The starting design is a 64-residue minibinder that lays its first helix along a stretch of strand and the neighbouring loops of its target, a cupin domain-containing protein from Alphaproteobacteria.

Target: MARTMRRGEARVLDLPGRIATEVASAATGASSSTVRLVEIAPGTTSRGPHLHDGFEEVIHVLEGTGVLRTDGGDHPLAPGDTALVPSGERHQTVNTGDVTLALFCVFPVADIRPGTREFESWDSA

Starting binder: SLSLASLTWKLEQLQLEIFDLEDEAAKADSEEQEEIYQKIAALKEAFDYYLREYEEEEKEKKKQ

Computed backbone of the complex, before any changes:
Amino acid sequence: MARTMRRGEARVLDLPGRIATEVASAATGASSSTVRLVEIAPGTTSRGPHLHDGFEEVIHVLEGTGVLRTDGGDHPLAPGDTALVPSGERHQTVNTGDVTLALFCVFPVADIRPGTREFESWDSA
Amino acid sequence: SLSLASLTWKLEQLQLEIFDLEDEAAKADSEEQEEIYQKIAALKEAFDYYLREYEEEEKEKKKQ
Repeated sequence: MARTMRRGEARVLDLPGRIATEVASAATGASSSTVRLVEIAPGTTSRGPHLHDGFEEVIHVLEGTGVLRTDGGDHPLAPGDTALVPSGERHQTVNTGDVTLALFCVFPVADIRPGTREFESWDSA
Repeated sequence: SLSLASLTWKLEQLQLEIFDLEDEAAKADSEEQEEIYQKIAALKEAFDYYLREYEEEEKEKKKQ
């Protein structure tokens, strides 16, 4: 049955320099999708390099500017851009602007925790 | 000491665990709820600890 969820009911991951609002996931009854609205403050390194093993991530830029940093280099991000991060590719979304970088992030799994791997730095394996 | 990246990851995992337990508590009977809230309290203490570690590490990096 279709259902709607008010934004005020969503899980808010309120982290230093980064807010992630999980508007869809297993917690909201999804079976195959996670959607996060991610807001990254200027001038912060709030999250390190990471990858998603077993699923891709689609990142759509709502506001602000930045880069999608990968092992292969930086890819510019501007409002309206869409990036696809393949399974297993290390990446980091970096706010290079002076306003909030707001992202709409979609994952084709209902829970991203089992497949997400975090790295201390770009030098770590 | 843990890097800012590792501390942020730890903070996120703790928040997700707390949310999962809160959802579980909403469905539990009163005896189960008491046990679940004790676990939540412990996780909130851990979150506060790692948040302070993050803030102290952030201050040290800004001095450099």

Along that helix, the binder's L11, Q15, L16 and F19 cover the target's R11 to P16, while E12, D20 and D23 form salt bridges with target arginines. Nearer the N-terminus, S3, S6, T8 and W9 meet the target around S46 and E120, and Y54 reaches from the second helix to the target's P16.

All structures, and all verdicts on whether binding rises, falls or holds, are computed rather than measured. Each step applies several swaps to the parent, the best design so far, and is judged against it.

## Step 1

Mutant S6L, D20I, Y54Q; predicted target binding is greatly diminished. No reliable pose emerges, so only the old contacts offer clues. Isoleucine cannot replace D20's salt bridges to the target's R11 and R113, a plausible cost.

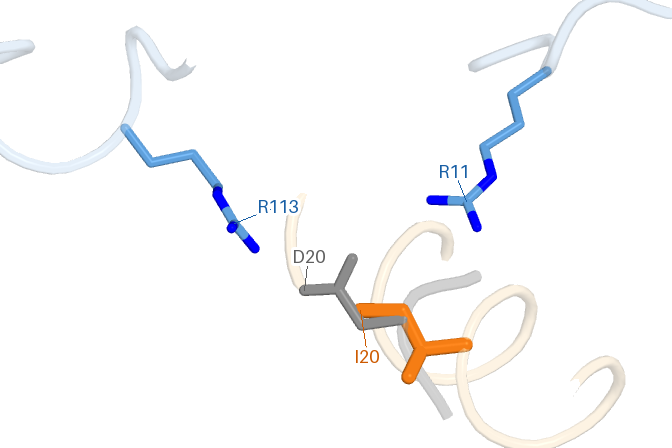
D20I beside target R11 and R113, with the old side chain gray, the new one orange and target residues blue. Here and below, any dashes link polar atoms that lie close in one sampled model; the text follows the consensus of the predictions, so the two can differ.

## Step 2

Consider L4K, L16I and F19M. Relative to the parent, predicted affinity is sharply lowered. I16 keeps leucine's partners, and position 4 stays off the interface. M19 retains the target's R11 but gives up V12 and L13, suggesting that it covers the strand less well than a ring.

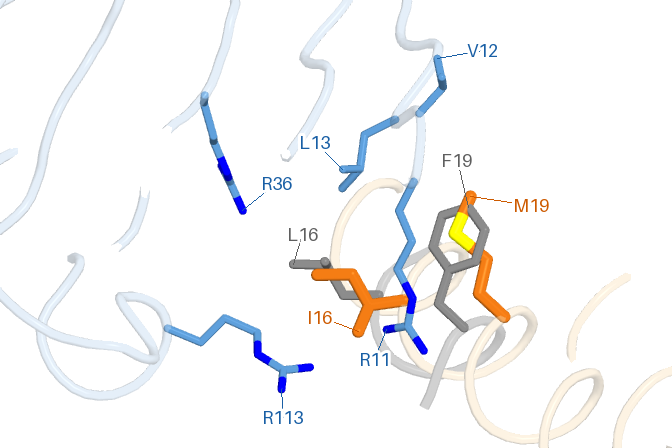
L16I and F19M near target R11, V12, L13 and R113.

## Step 3

Per the model, L16F, D20R and Y54Q probably lower affinity greatly. The binder cannot be placed with confidence. D20R puts a positive charge where the target offers R11 and R113, so repulsion may contribute.

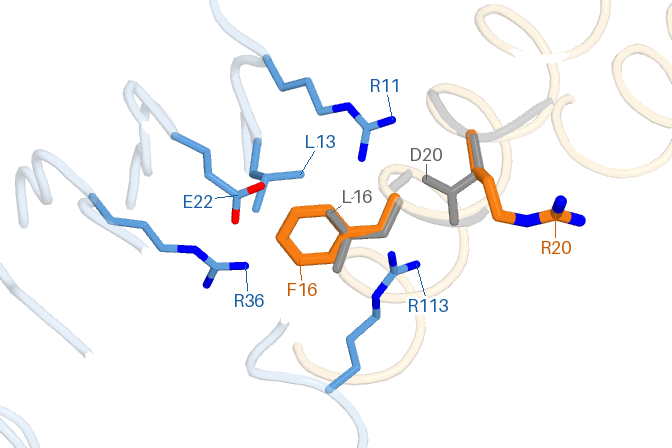
L16F and D20R near target R11, L13 and R113, with the variant laid onto the parent's pose.

## Step 4

Mutant D20Q, F47Y, L51Y; computed binding is much diminished. On the second helix, Y47 gains a hydrogen bond to the target's D14 backbone, and Y51 settles against its L15 and P16. However, the pose shifts and neutral Q20 loses the salt bridges, hinting that polarity cannot substitute for charge there.

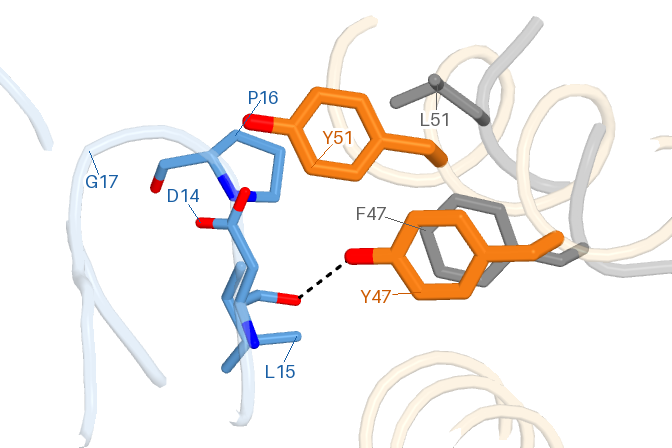
L51Y and F47Y beside target D14, L15 and P16.

## Step 5

Consider L4S, L11W and L51F. Predicted affinity falls far below the parent's. W11 still rests on the target's P16, F51 loses a faint touch there, and S4 grazes the target's S46. These small changes do not explain the drop.

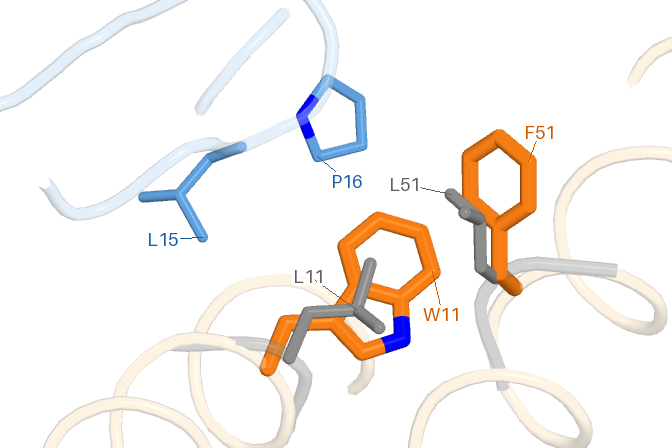
L11W and L51F near target L15 and P16.

## Step 6

Per the model, S6G, Q15F and L16F probably weaken binding substantially. F15 spreads over the target's L13 to L15, but cannot make glutamine's hydrogen bond to the D14 backbone. G6 lets go of the target's E120, and although F16 keeps leucine's contacts, the binder's D20 loses its bridge to R11. Added hydrophobic surface seems not to repay these polar losses.

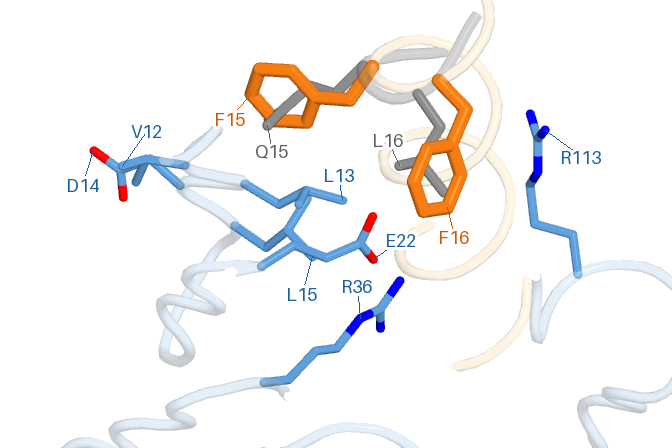
Q15F and L16F near target L13, D14, L15 and R113.

## Step 7

Mutant L16V, E17L, L51V; predicted binding is diminished. The shorter V16 keeps the target's R113 but no longer reaches L13, and positions 17 and 51 lose marginal contacts. The binder's N-terminal contacts also rearrange, leaving the cause uncertain.

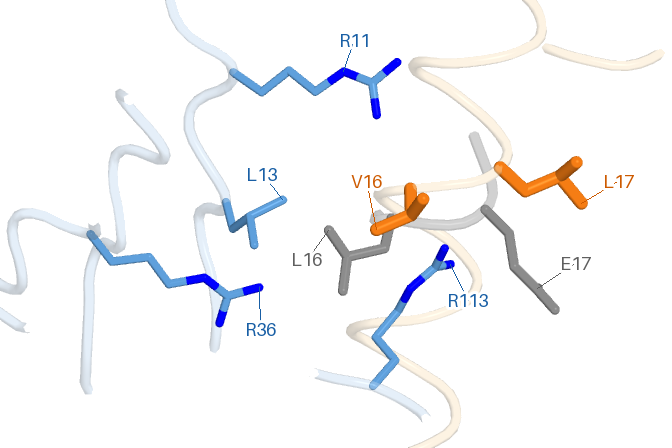
L16V and E17L near target L13 and R113.

## Step 8

Consider L11W, Q13K and F47Y. Relative to the parent, modelled affinity is lowered. The larger W11 adds the target's L15 to its P16 contact, while the binder's E12 loses L15, so the gain may be merely a trade. K13 no longer brushes the target's R113, and Y47 only skims D14.

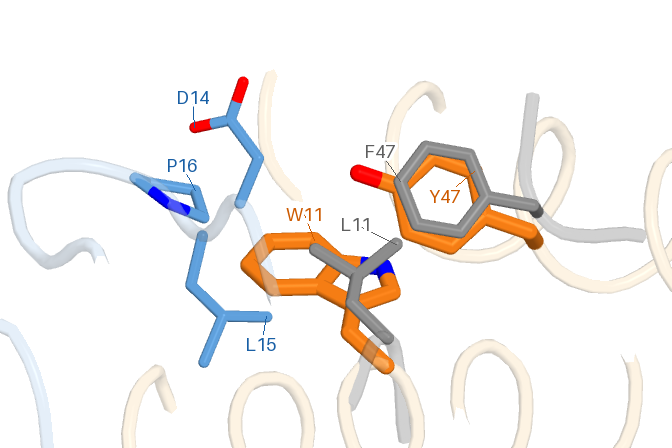
L11W and F47Y near target D14, L15 and P16.

## Step 9

Per the model, A5P, L16S and F19Y probably boost affinity. Y19 keeps the ring's contacts with the target's R11, V12 and L13 and adds a hydrogen bond to the V12 backbone, as a hydroxyl can at an exposed strand edge. P5, near the helix start where proline is readily tolerated, nestles against the target's G48 and E120. Small S16 makes only light contact.

The gains at 5 and 19 are plausible causes, though neither is isolated. All three swaps carry forward into the new parent.

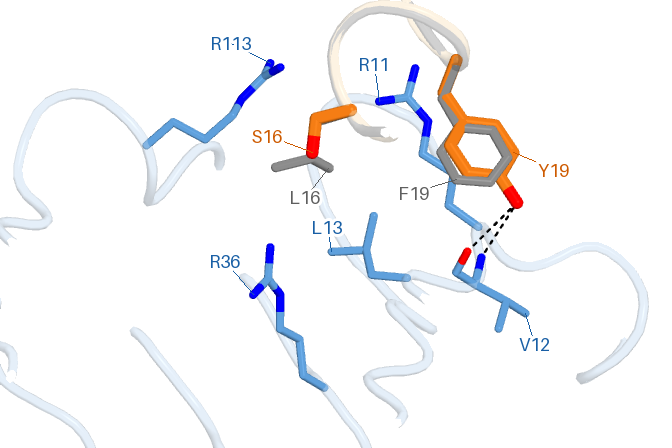
F19Y and L16S near target R11, V12, L13 and R113.

## Step 10

Mutant E12D, D23S, L51F; predicted binding is strongly diminished. D12 keeps the bridge to the target's R36 but loses R18 and L13, suggesting that glutamate's extra length matters. S23 gives up the bridge to the target's R11, and F51's new contact with P16 apparently cannot compensate.

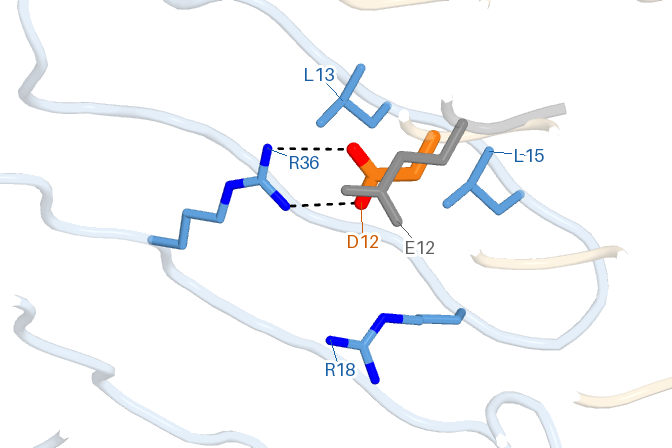
E12D among target L13, L15, R18 and R36.

## Step 11

Consider L11V, E12Q and Q15Y. Computed affinity is lower than the parent's. Uncharged Q12 exchanges the bridges to the target's R18 and R36 for a hydrogen bond to R18, a likely cost. Y15 bonds to the target's R11 instead of the D14 backbone, while V11 stays on P16. The pose shifts, drawing the binder's P5 away from G48 and E120.

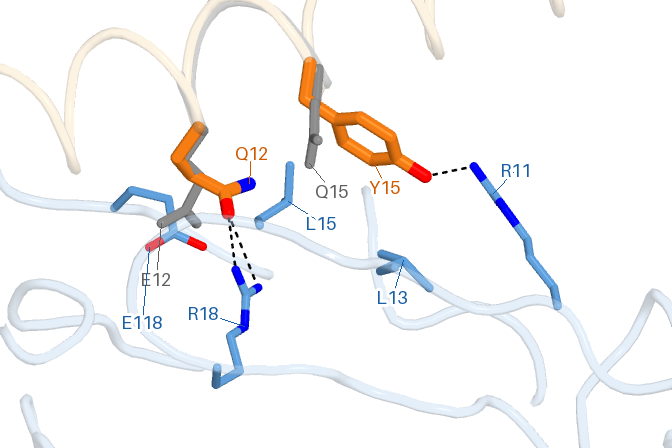
E12Q and Q15Y near target R11, L13, L15 and R18, with the old binder laid onto the new pose.

## Step 12

Per the model, T8N, W9F and Y19N probably reduce affinity greatly. N8 loses threonine's hydrogen bond to the target's S46 backbone, and N19 retains only R11, abandoning V12 and L13. F9 still meets the target's E118, but the binder's Q15 loses its bond to D14. The helix thus appears loosened at both ends of the site.

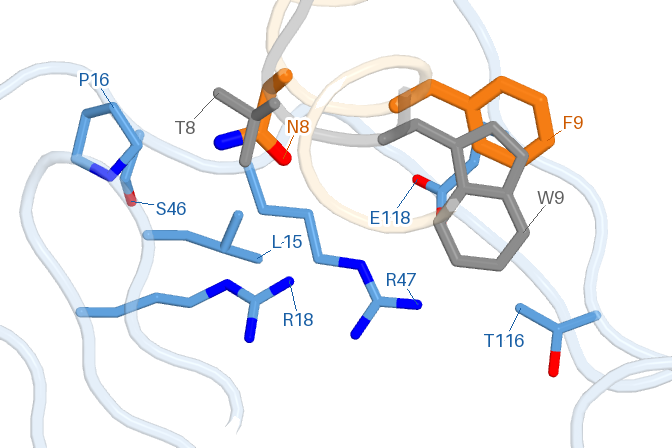
T8N and W9F near target R18, S46, R47 and E118.

## Step 13

Mutant T8D, S16E, Y19L; predicted binding is about preserved. D8 bridges to the target's R18 and hydrogen-bonds to S46, while E16 bridges to its R11, R36 and R113. L19 loses the ring's hold on V12 and L13. Acids suit this arginine-rich surface and may offset that loss, but the parent stays unchanged.

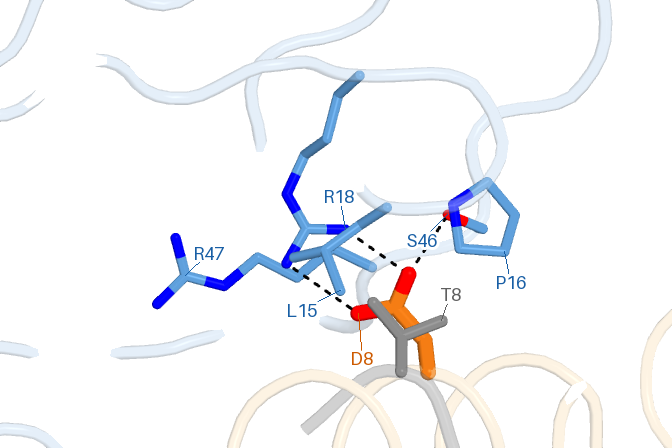
T8D near target R18, S46 and R47.

## Step 14

Consider T8V, L51D and Y54M. Relative to the parent, predicted affinity is greatly lowered. Valine has threonine's shape without its hydroxyl, so V8 touches the target's L15 and S46 but forfeits the hydrogen bond, a possible cause. M54 keeps the target's P16, although the binder's L11 slips off it, and D51 makes no lasting contact.

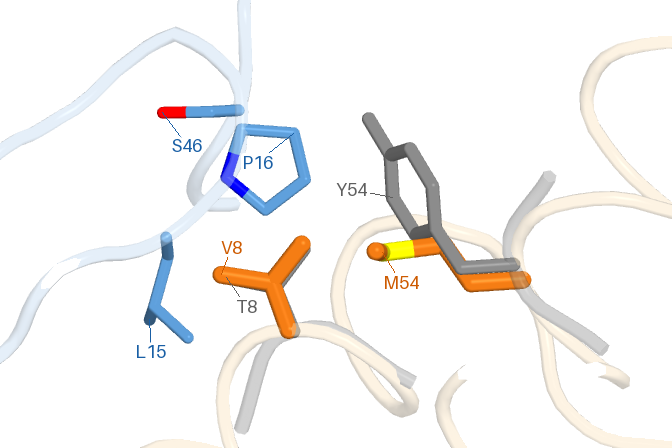
T8V and Y54M near target L15, P16 and S46.

## Step 15

Per the model, L11V, E12D and Y19M probably cut affinity sharply. D12 now holds the target's R18 but not R36, and lies near the like-charged E118, so aspartate again seems too short to span both arginines. V11 keeps the target's P16, while M19 trades V12 for R113 as the pose shifts.

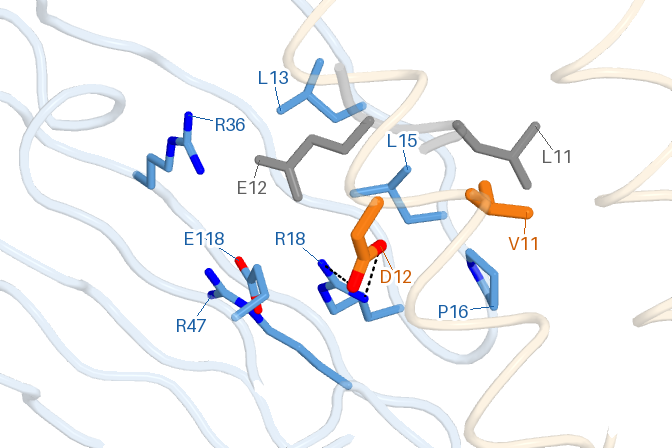
E12D and L11V near target P16, R18, R36 and E118.

## Step 16

Mutant S6N, W9H, L11I; modelled binding is diminished. N6 touches the target's E120 without serine's hydrogen bond, H9 stays against E118, and I11 moves from P16 to L15. These modest changes point to no clear cause.

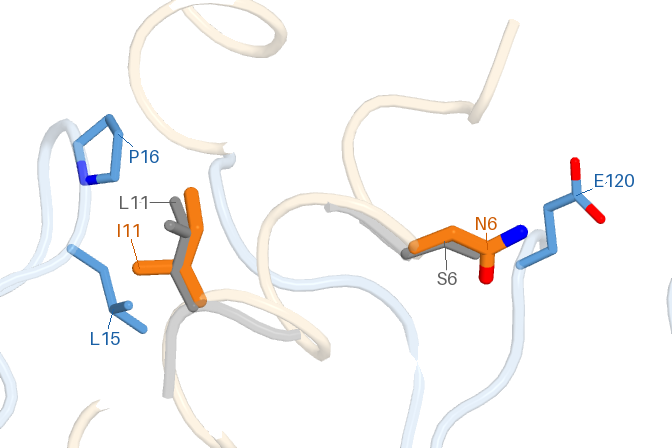
L11I and S6N near target L15, P16 and E120.

## Step 17

Consider L11V, S16A and Y54K. Predicted affinity drops far below the parent's. The model finds no dependable pose. L11 and Y54 both rest on the target's P16 in the parent, so shortening one and making the other a charged chain may undermine that hydrophobic contact.

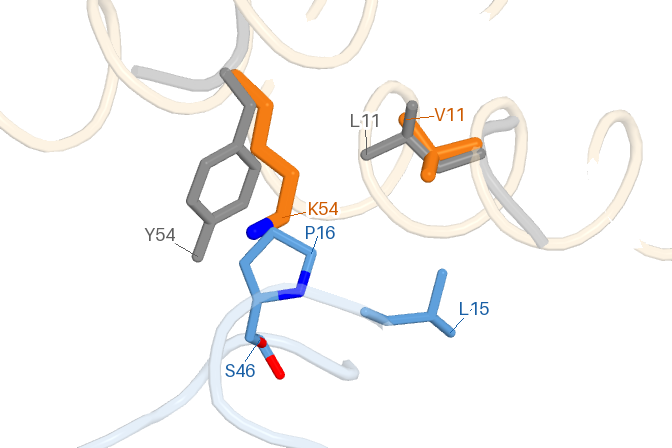
Y54K and L11V near target L15, P16 and S46, with the variant laid onto the parent's pose.

## Step 18

Per the model, S6A, T8D and Y54F probably raise affinity. As in step 13, D8 bridges to the target's R18, hydrogen-bonds to S46 and lies against R47, but here the binder keeps Y19. F54 retains the target's P16 and adds S46. A6 touches the target's E120 without a hydrogen bond, so that bond appears dispensable. The new salt bridge is a plausible contributor, though not isolated, and all three swaps are kept.

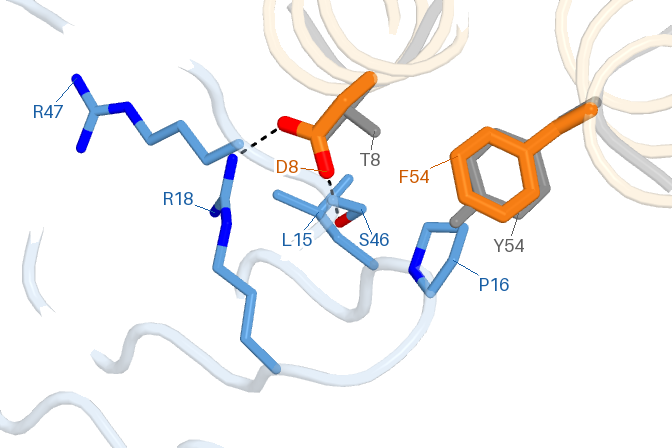
T8D and Y54F near target P16, R18, S46 and R47.

## The resulting design and its target

The best design overall comes from step 18. It carries A5P, S6A, T8D, L16S, F19Y and Y54F, has a confidently modelled interface, and is predicted to bind better than the start.

Final binder: SLSLPALDWKLEQLQSEIYDLEDEAAKADSEEQEEIYQKIAALKEAFDYYLREFEEEEKEKKKQ

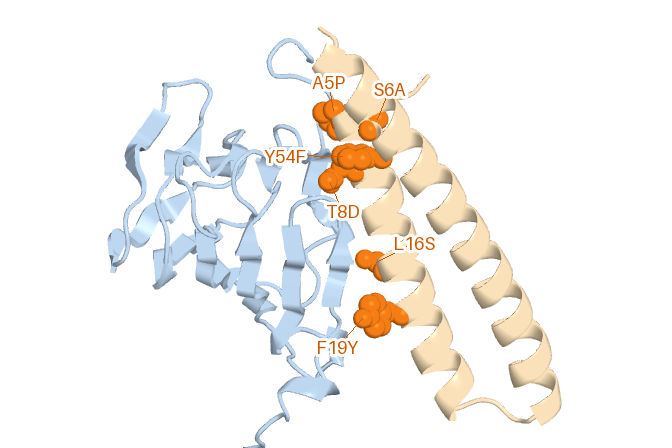
The final complex, with the target pale blue, the binder pale orange and side chains that differ from the start as orange spheres.

Because swaps always come in groups, the preferences at single positions are inferences. The predictions favor a helix that presents acids to the target's arginines: aspartate at 8 for R18, the longer glutamate at 12 for both R18 and R36, and aspartates at 20 and 23 for R11, with 20 also reaching R113.

Along the target's strand, they favor glutamine at 15 and tyrosine at 19, which combine side-chain packing with hydrogen bonds to the backbone of D14 and V12. The target's P16 is best met by leucine at 11 and an aromatic ring at 54. Proline at 5, alanine at 6 and tryptophan at 9 fit the target's loops and strand around G48, E120 and E118, while position 16 does not need a large hydrophobic residue.

The predictions disfavor shortening or neutralizing E12, removing the charge of D20, and replacing L11 or L51. They also discourage giving up the ring at 54, or the ring at 19 without compensating contacts, and trading the helix's salt bridges and backbone hydrogen bonds for hydrophobic bulk.